# Minibinder variants against a bacterial CHAD domain-containing protein

The target was a bacterial CHAD domain-containing protein.

Target sequence: MNNSKLPFVSFEPINKSFRAYLSMEEFILSDKDPELTIRKAVKIYENSIMEMRTFIKEIQSFRNNRKLLPALKIWQLGNAIFELQHNLNKLSLQLDGLYDHLVRDLGVKRKWLEKVIIFRRYLPDENAIPQSLNWGRCEKGTRRIAEKLRKGLPIE

Starting binder sequence: QSLRVHYLRANLEIAKEYVEEFKKNPNDEEFLKGLIERIKGLIKQAEEWLSDDPEKLKKIKKKLKEVAKELLEIIKDYPNEDLKKKVREIINS

Modelled complex:
């Protein structure tokens, strides 16, 4: 069972200036209630992972039922990743190694996850995604297709 | 040092929350398996991080074992002896 091991989640402060050596320990020492801050961050991460696993099961269901995977379903997974980052940002935190954490806890290939993130990064508005658009069409040239969709341009 | 202790204590509180959630659905064996491994993993992490502070390690392990004891009480009548054995191993470790 992939949830049988305690997932260690490593965080780092979000405002890494030219003083990028500010440690998580120094960040926590300035916090009024560091146990509560860590508790909130861990809960944000774990809740996000549970939601992402639901999206991954749905994505696999399209393949298991021999249906073409809508691009919108991949977008929804990518959006959940961006919401995770946003919610940690509210605590002035980010994941220390986003890809390492998500590959471990979602059980997905890193290259596939990179495309999921790229698609959402360059296409923030889900309404720009035609419901008829299949993910297979987006797997090569993912950034280019996302940018065209954002601008309302035809995908060739 | 203090970051690792805060992390362990935060995760101890999360484990307590999950025990309370399990009480609401005590027939969910997949949730139970994950919770057992979480408590076991926390003890292992405490041993790694606090190896040079035996008094603090002892206190953290005691609290984690108390959570495991509460869990064992919830599942005492379970037919699955393997899960109960795993919880007893945590308590006796």
């Amino acid at each position: 069972m992939n949830n049988s091991k305690l997932p260690f989640v490593s965080f780092e402060p979000i405002n890494k200036s030219f003083r990028a050596y500010l440690s998580m320990e120094e960040f926590i020492l300035s916090d009024k209630d560091p146990e509560l801050t860590i508790r909130k961050a861990v809960k944000i991460y774990e809740n996000s992972i549970m939601e992402m696993r639901t999206f991954i099961k749905e994505i696999q269901s399209f393949r298991n039922n021999r249906k073409l995977l809508p691009a919108l379903k991949i977008w929804q997974l990518g959006n959940a990743i961006f919401e995770l980052q946003h919610n940690l940002n509210k605590l002035s935190l980010q994941l220390d190694g986003l890809y390492d954490h998500l590959v471990r806890d979602l059980g997905v290939k890193r290259k596939w996850l990179e495309k999921v993130i790229i698609f959402r990064r360059y296409l923030p508005d889900e309404n720009a995604i035609p419901q008829s658009l299949n993910w297979g069409r987006c797997e090569k040239g993912t950034r280019r297709i996302a940018e065209k969709l954002r601008k309302g341009l035809p995908i060739e | 040092q203090s970051l690792r202790v805060h992390y362990l204590r935060a995760n101890l509180e999360i484990a307590k929350e999950y025990v309370e959630e399990f009480k609401k659905n005590p027939n969910d064996e997949e949730f139970l398996k994950g919770l057992i491994e979480r408590i076991k993993g926390l003890i292992k992490q405490a041993e790694e991080w606090l190896s040079d502070d035996p008094e603090k390690l002892k206190k953290i392990k005691k609290k984690l074992k108390e959570v495991a004891k509460e869990l064992l009480e919830i599942i005492k009548d379970y037919p699955n002896e393997d899960l109960k054995k795993k919880v007893r191993e945590i308590i006796n470790s």

All structures and binding effects described here were predicted by computation, and none was measured.

## The Glu46 site

The first variant made the replacements Y18M and G34F in the template (the best design so far, here the starting binder). Binder Tyr18, on helix 1, had hydrogen-bonded to target Glu46, while Gly34, on helix 2, had no lasting contact. The pair left the predicted hold on the target far looser. No reliable complex emerged. Losing the hydrogen bond may have mattered, but the two replacements could not be judged separately.

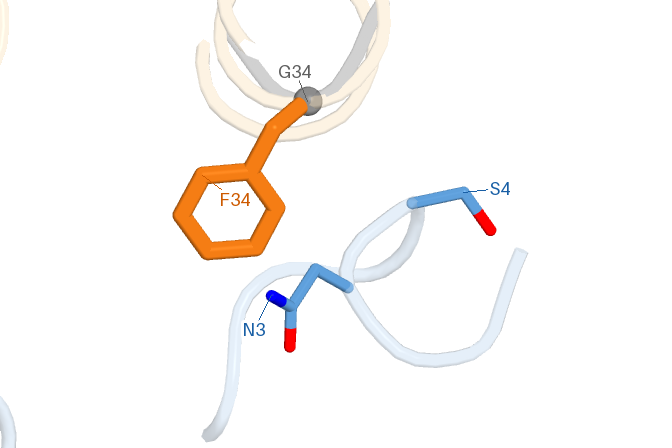
G34F laid onto the template's pose near target Asn3 and Ser4, with the old residue gray, the new one orange and the target's residues blue. In every panel, a dashed line is a polar contact in that particular model; the discussion ignores those that don't recur across predictions.

## The surface around Met24, Ile38 and Phe8

Next came L3F with G34N. Binder Leu3 had rested against target Met24 and Glu25, and Gly34 had no regular partner. By the model's reckoning, this variant bound about as well as the template, and it was not adopted. Phe3 touched target Met24, Ile28 and Ile38 and made a backbone hydrogen bond to Glu25, while Asn34 stayed unengaged. The ring's longer reach brought no evident gain.

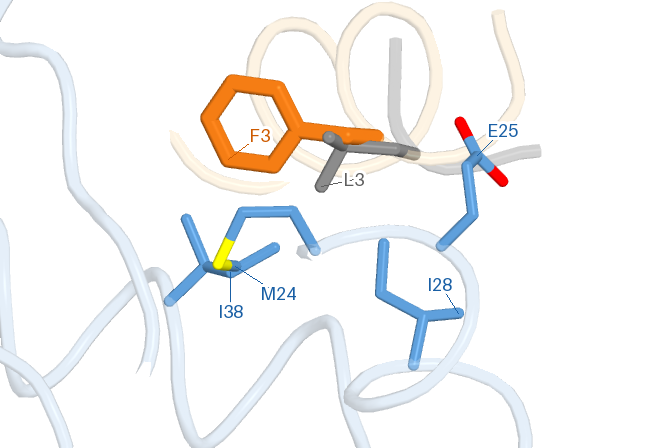
L3F with target Met24, Glu25, Ile28 and Ile38.

H6V replaced a binder histidine that lay against target Pro34 and Glu35 and hydrogen-bonded to the latter. According to the model, it likely enhanced binding, and the variant became the template. Val6 lost the hydrogen bond but kept both neighbors and added target Ile38. A compact, branched hydrocarbon probably suited this partly nonpolar spot better than a polar ring.

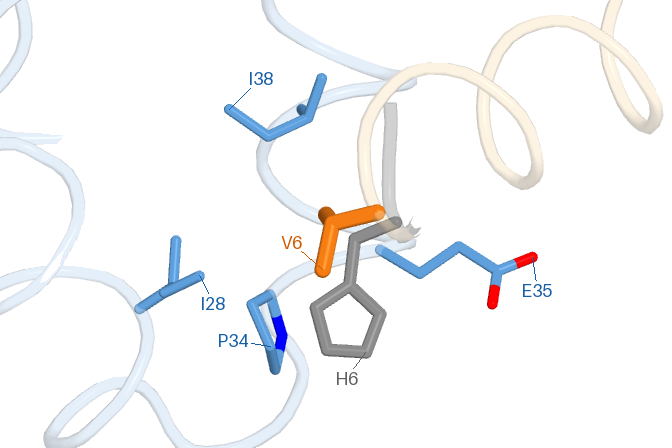
H6V with target Ile28, Pro34, Glu35 and Ile38.

Y7M changed binder Tyr7, which in this template touched target Phe8, Phe11 and Ile38 and hydrogen-bonded to the backbone of Phe11. The replacement was expected to weaken the complex greatly. The binder could not be placed with confidence. Methionine is hydrophobic too, so the flat ring, its hydroxyl or both were probably what counted.

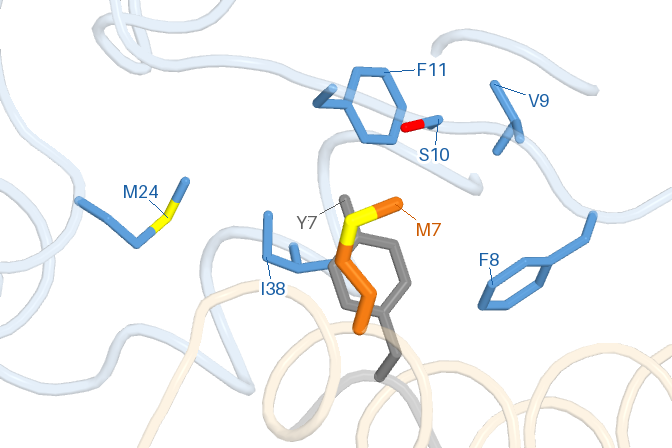
Y7M with target Phe8, Phe11, Met24 and Ile38.

## The helical face from Glu35 to Glu46

I14W and E17W were made together. Binder Ile14 had sat against target Arg39, Val42 and Lys43, and binder Glu17 had formed salt bridges with Arg39 and Lys43. In the model, the two tryptophans seemed highly unfavorable to binding. No convincing pose was found. The large rings may have crowded the target helix, and neither could supply the lost negative charge.

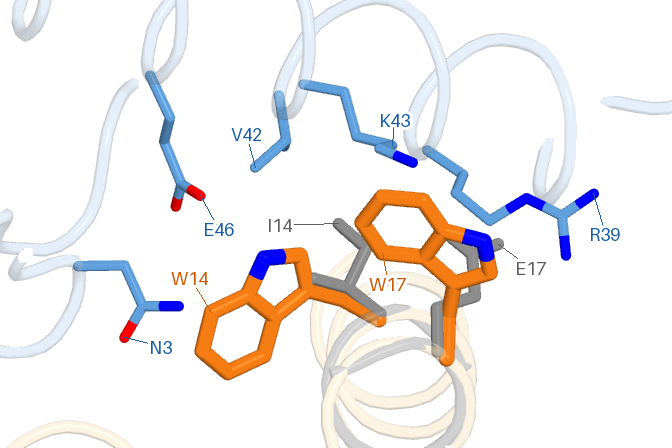
I14W and E17W laid onto the template's pose, with target Arg39, Val42, Lys43 and Glu46.

Another variant paired A10D with I14Y. Binder Ala10 had touched target Ile38 and Arg39, one helical turn from the contacts of Ile14 with Arg39, Val42 and Lys43. The computed grip on the target became much looser, and the binder's position was uncertain. Burying a charge in alanine's small space could have been costly, as could the bulk of tyrosine.

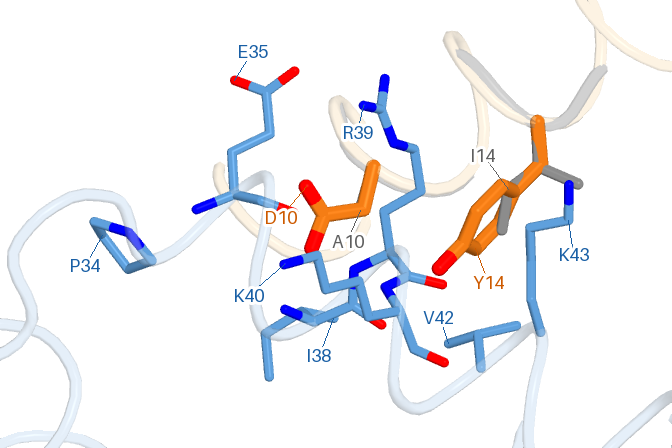
A10D and I14Y laid onto the template's pose, with target Ile38, Arg39, Val42 and Lys43.

Y18K and R38A altered both binder partners of target Glu46. Tyr18 had given it a hydrogen bond and Arg38 a salt bridge, with Arg38 also bonding to the backbone of target Asn3. The model rated this variant a far weaker binder than the template and offered no dependable structure. Lysine at position 18 apparently could not make up for the lost interactions.

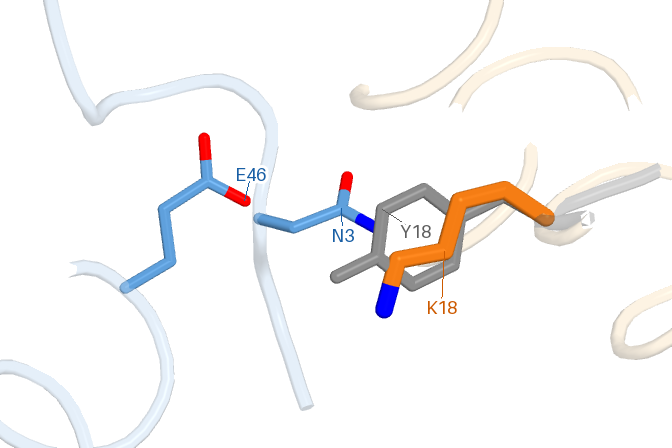
Y18K laid onto the template's pose, with target Asn3 and Glu46.

I14D alone changed the binder isoleucine lying on target Arg39, Val42 and Lys43. From what the model said, it likely diminished binding sharply. No clear binding mode remained. Although two of those neighbors are positively charged, the site probably called for nonpolar contact with Val42 and the hydrocarbon stems of Arg39 and Lys43.

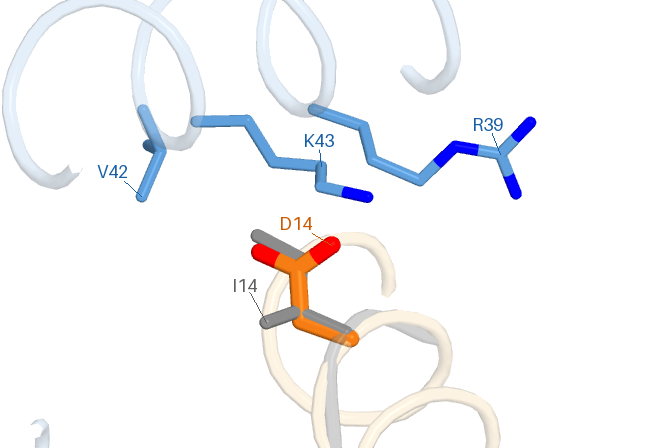
I14D laid onto the template's pose, with target Arg39, Val42 and Lys43.

R9K was combined with R38E. Binder Arg9 had leaned on target Glu35, and Arg38 had engaged target Glu46 and the Asn3 backbone. A much weaker complex was expected, and its geometry was unresolved. Repulsion between the new Glu38 and target Glu46 was a plausible cause, though a contribution from the milder R9K could not be excluded.

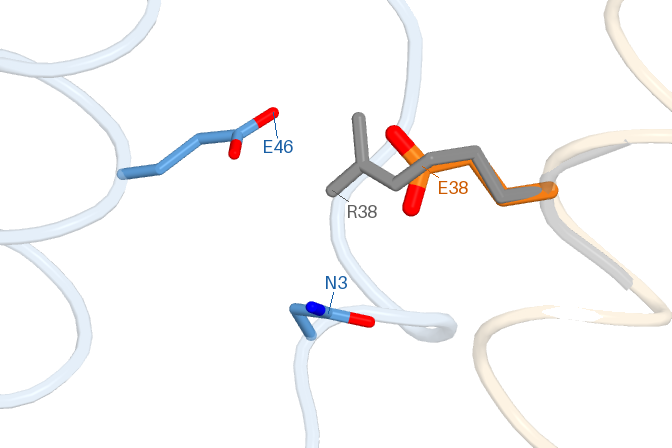
R38E laid onto the template's pose, with target Asn3 and Glu46.

## The Pro34 and Val42 patches

V6A shortened the binder valine that touched target Pro34, Glu35 and Ile38. Placed in the template, it seemed unfavorable to predicted binding. Ala6 kept Pro34 and Glu35 but lost Ile38. The binder shifted, bringing its Ala10 against target Glu35 and its Tyr18 and Phe31 against target Leu6. These additions apparently did not repay the loss of valine's snug fit.

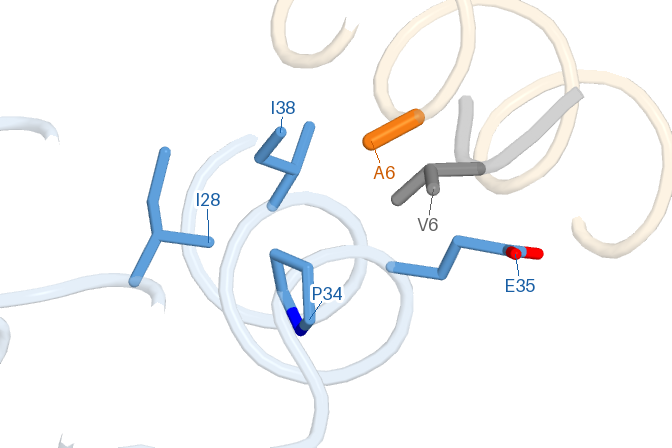
V6A with target Ile28, Pro34, Glu35 and Ile38.

I14V and E17K changed binder Ile14, on the target's Val42 patch, and binder Glu17, the charge partner of target Arg39 and Lys43. They left the modelled hold far looser, with no trustworthy pose. Lys17 would have faced two positive side chains, and the shorter valine may also have covered the patch less well.

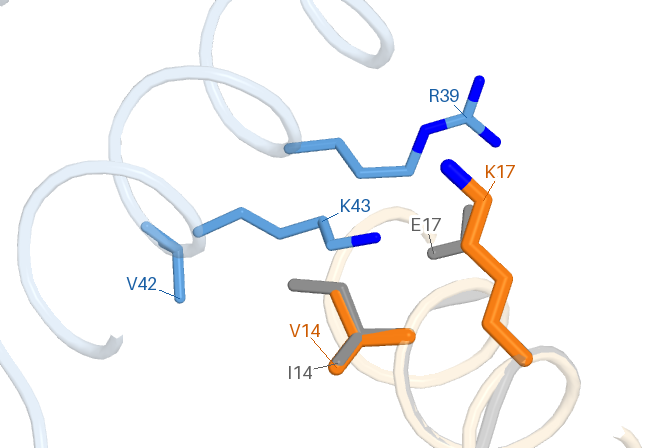
I14V and E17K laid onto the template's pose, with target Arg39, Val42 and Lys43.

V6F came with R9H. Binder Val6 had contacted target Pro34, Glu35 and Ile38, and Arg9 had also touched Glu35. By the model's reckoning, the variant was a much weaker binder than the template. Its contacts could not be established. Phenylalanine may have overfilled the space that valine occupied, although His9 could have contributed.

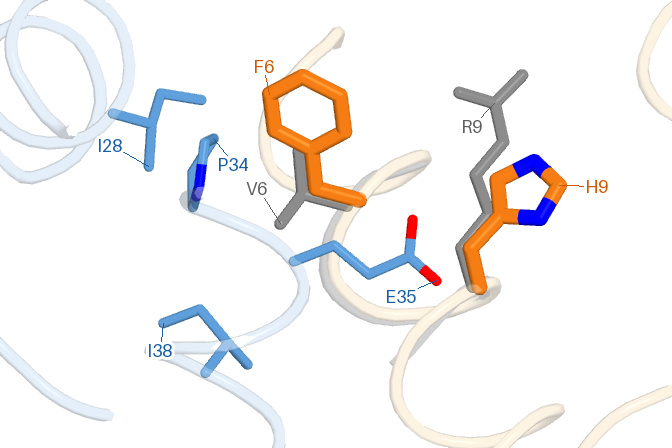
V6F and R9H laid onto the template's pose, with target Ile28, Pro34, Glu35 and Ile38.

Q1W was tried alongside I14Y. Gln1, at the binder's tip, had only grazed target Ile28, whereas Ile14 lay on target Arg39, Val42 and Lys43. The prediction was that binding likely fell steeply, and no firm placement was obtained. Both variants containing Tyr14 had now fared badly, which suggested that a ring fitted poorly there, though neither tested it alone.

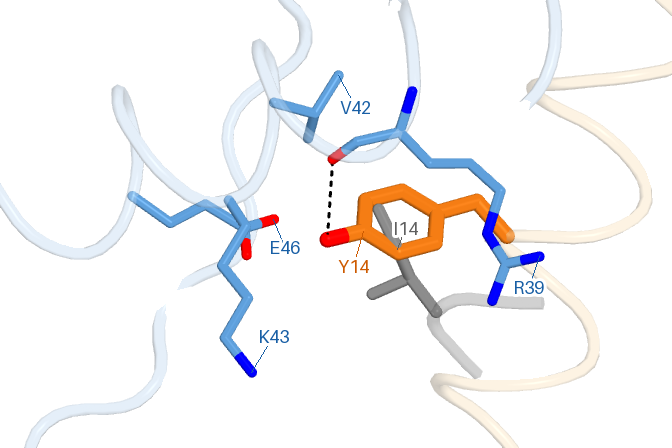
I14Y with target Arg39, Val42, Lys43 and Glu46.

## The Arg39–Lys43 pair and the target's N-terminus

E17P and E30D replaced binder Glu17, which bridged to target Arg39 and Lys43, and binder Glu30, which just brushed target Asn2. The pair was expected to weaken the complex severely. The model settled on no clear arrangement. Proline was the likelier cause, since it removes the charge and lacks the backbone amide hydrogen that a helix relies on.

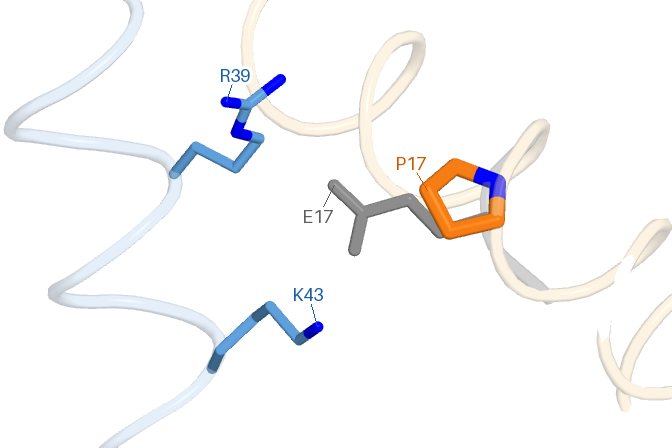
E17P laid onto the template's pose, with target Arg39 and Lys43.

K23R and G34A involved binder Lys23, which had no persistent target contact, and Gly34, which in this template lightly touched target Asn2 and Ser4. The replacements seemed inconsequential for predicted binding and were not kept. The pose shifted, but neither new side chain found a steady partner, probably explaining the lack of effect.

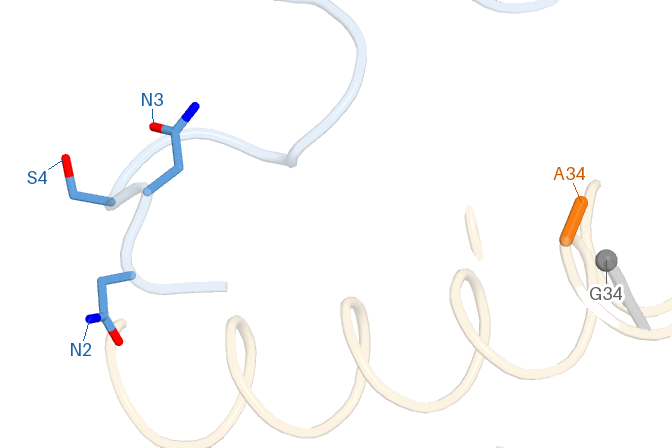
G34A with target Asn2, Asn3 and Ser4.

## The helical face from Arg39 to Met50

I14L was paired with R38K. Binder Ile14 had contacted target Arg39, Val42 and Lys43, and Arg38 had bonded to target Glu46 and the Asn3 backbone. The pair left the predicted hold far tighter, and both replacements entered the template.

Leu14 kept the same neighbors, and Lys38 kept the salt bridge without the Asn3 bond. As the binder shifted, its Ala10 met target Glu35, its Glu17 settled against target Lys43, and its Glu21 gained a salt bridge to Lys43. Changing shape while preserving hydrophobicity and charge may have let the helices seat better, but neither replacement could be credited alone.

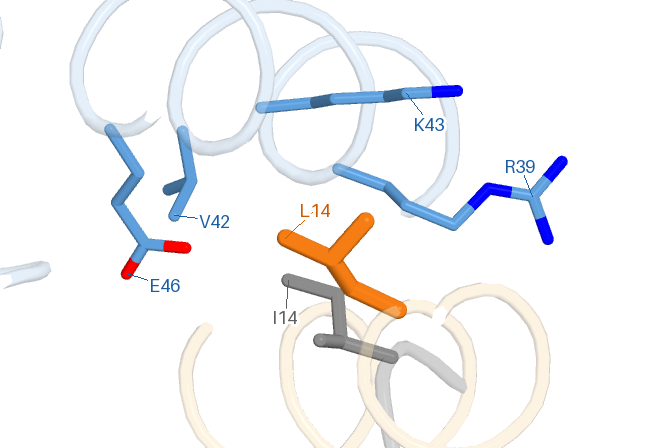
I14L with target Arg39, Val42, Lys43 and Glu46.

Y18R was combined with G34F. In this template, binder Tyr18 lay against target Lys43 and hydrogen-bonded to Glu46, while Gly34 had no stable contact. The model judged the variant a stronger binder, and it became the template.

Arg18 formed a salt bridge with target Glu46 and a hydrogen bond to Asn47, and Phe34 nestled against target Leu6, Glu46 and Met50. The pose moved again, bringing binder Asn11 onto target Val42 and binder Lys38 against Glu46. Both charge pairing and added nonpolar contact may have helped. G34F had also been in the poorly rated first variant, so any benefit apparently depended on position 18 or on the intervening replacements.

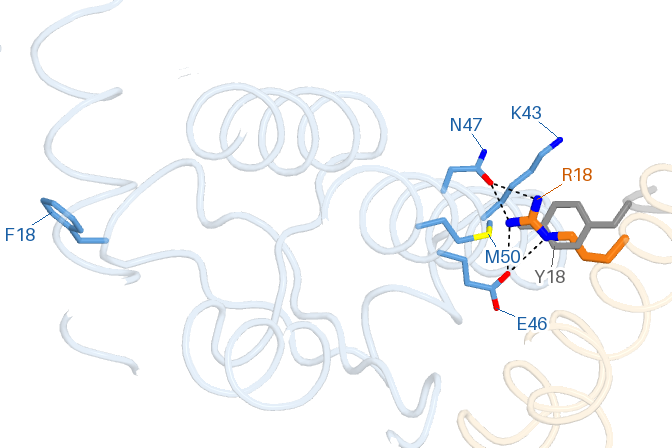
Y18R with target Lys43, Glu46, Asn47 and Met50.

## The whole interface

The best design overall carried H6V, I14L, Y18R, G34F and R38K. It was predicted to bind far better than the starting binder, with a confidently modelled interface.

Final binder sequence: QSLRVVYLRANLELAKERVEEFKKNPNDEEFLKFLIEKIKGLIKQAEEWLSDDPEKLKKIKKKLKEVAKELLEIIKDYPNEDLKKKVREIINS

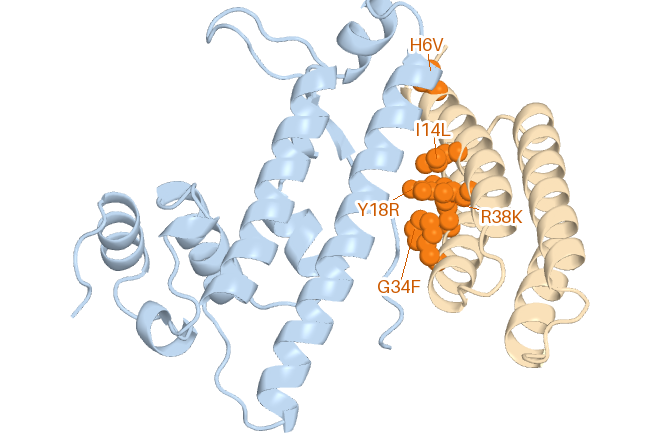
The final complex, with the target pale blue, the binder pale orange and the side chains that differ from the start as orange spheres.

The predictions favored a closely fitted nonpolar strip along binder helix 1: Leu3 by target Met24 and Ile28, Val6 by Pro34, a small Ala10 by Ile38, and Leu14 by Val42. They also preferred tyrosine to methionine at binder position 7, although Tyr7 was not among the final contacts. On helix 2, Phe31 and Phe34 covered target Met50.

Around this strip, the predictions favored complementary charges. Binder Arg9 faced target Glu35, the acidic Glu17 and Glu21 met the target's Arg39–Lys43 pair, and the basic Arg18 and Lys38 shared target Glu46.

Single replacements argued against alanine at binder position 6 and aspartate at 14. Less certainly, since the evidence came from paired replacements, the predictions also disfavored large aromatic rings at 6 or 14, aspartate at 10, loss of the acid at 17, and removal or reversal of the positive charge at 38.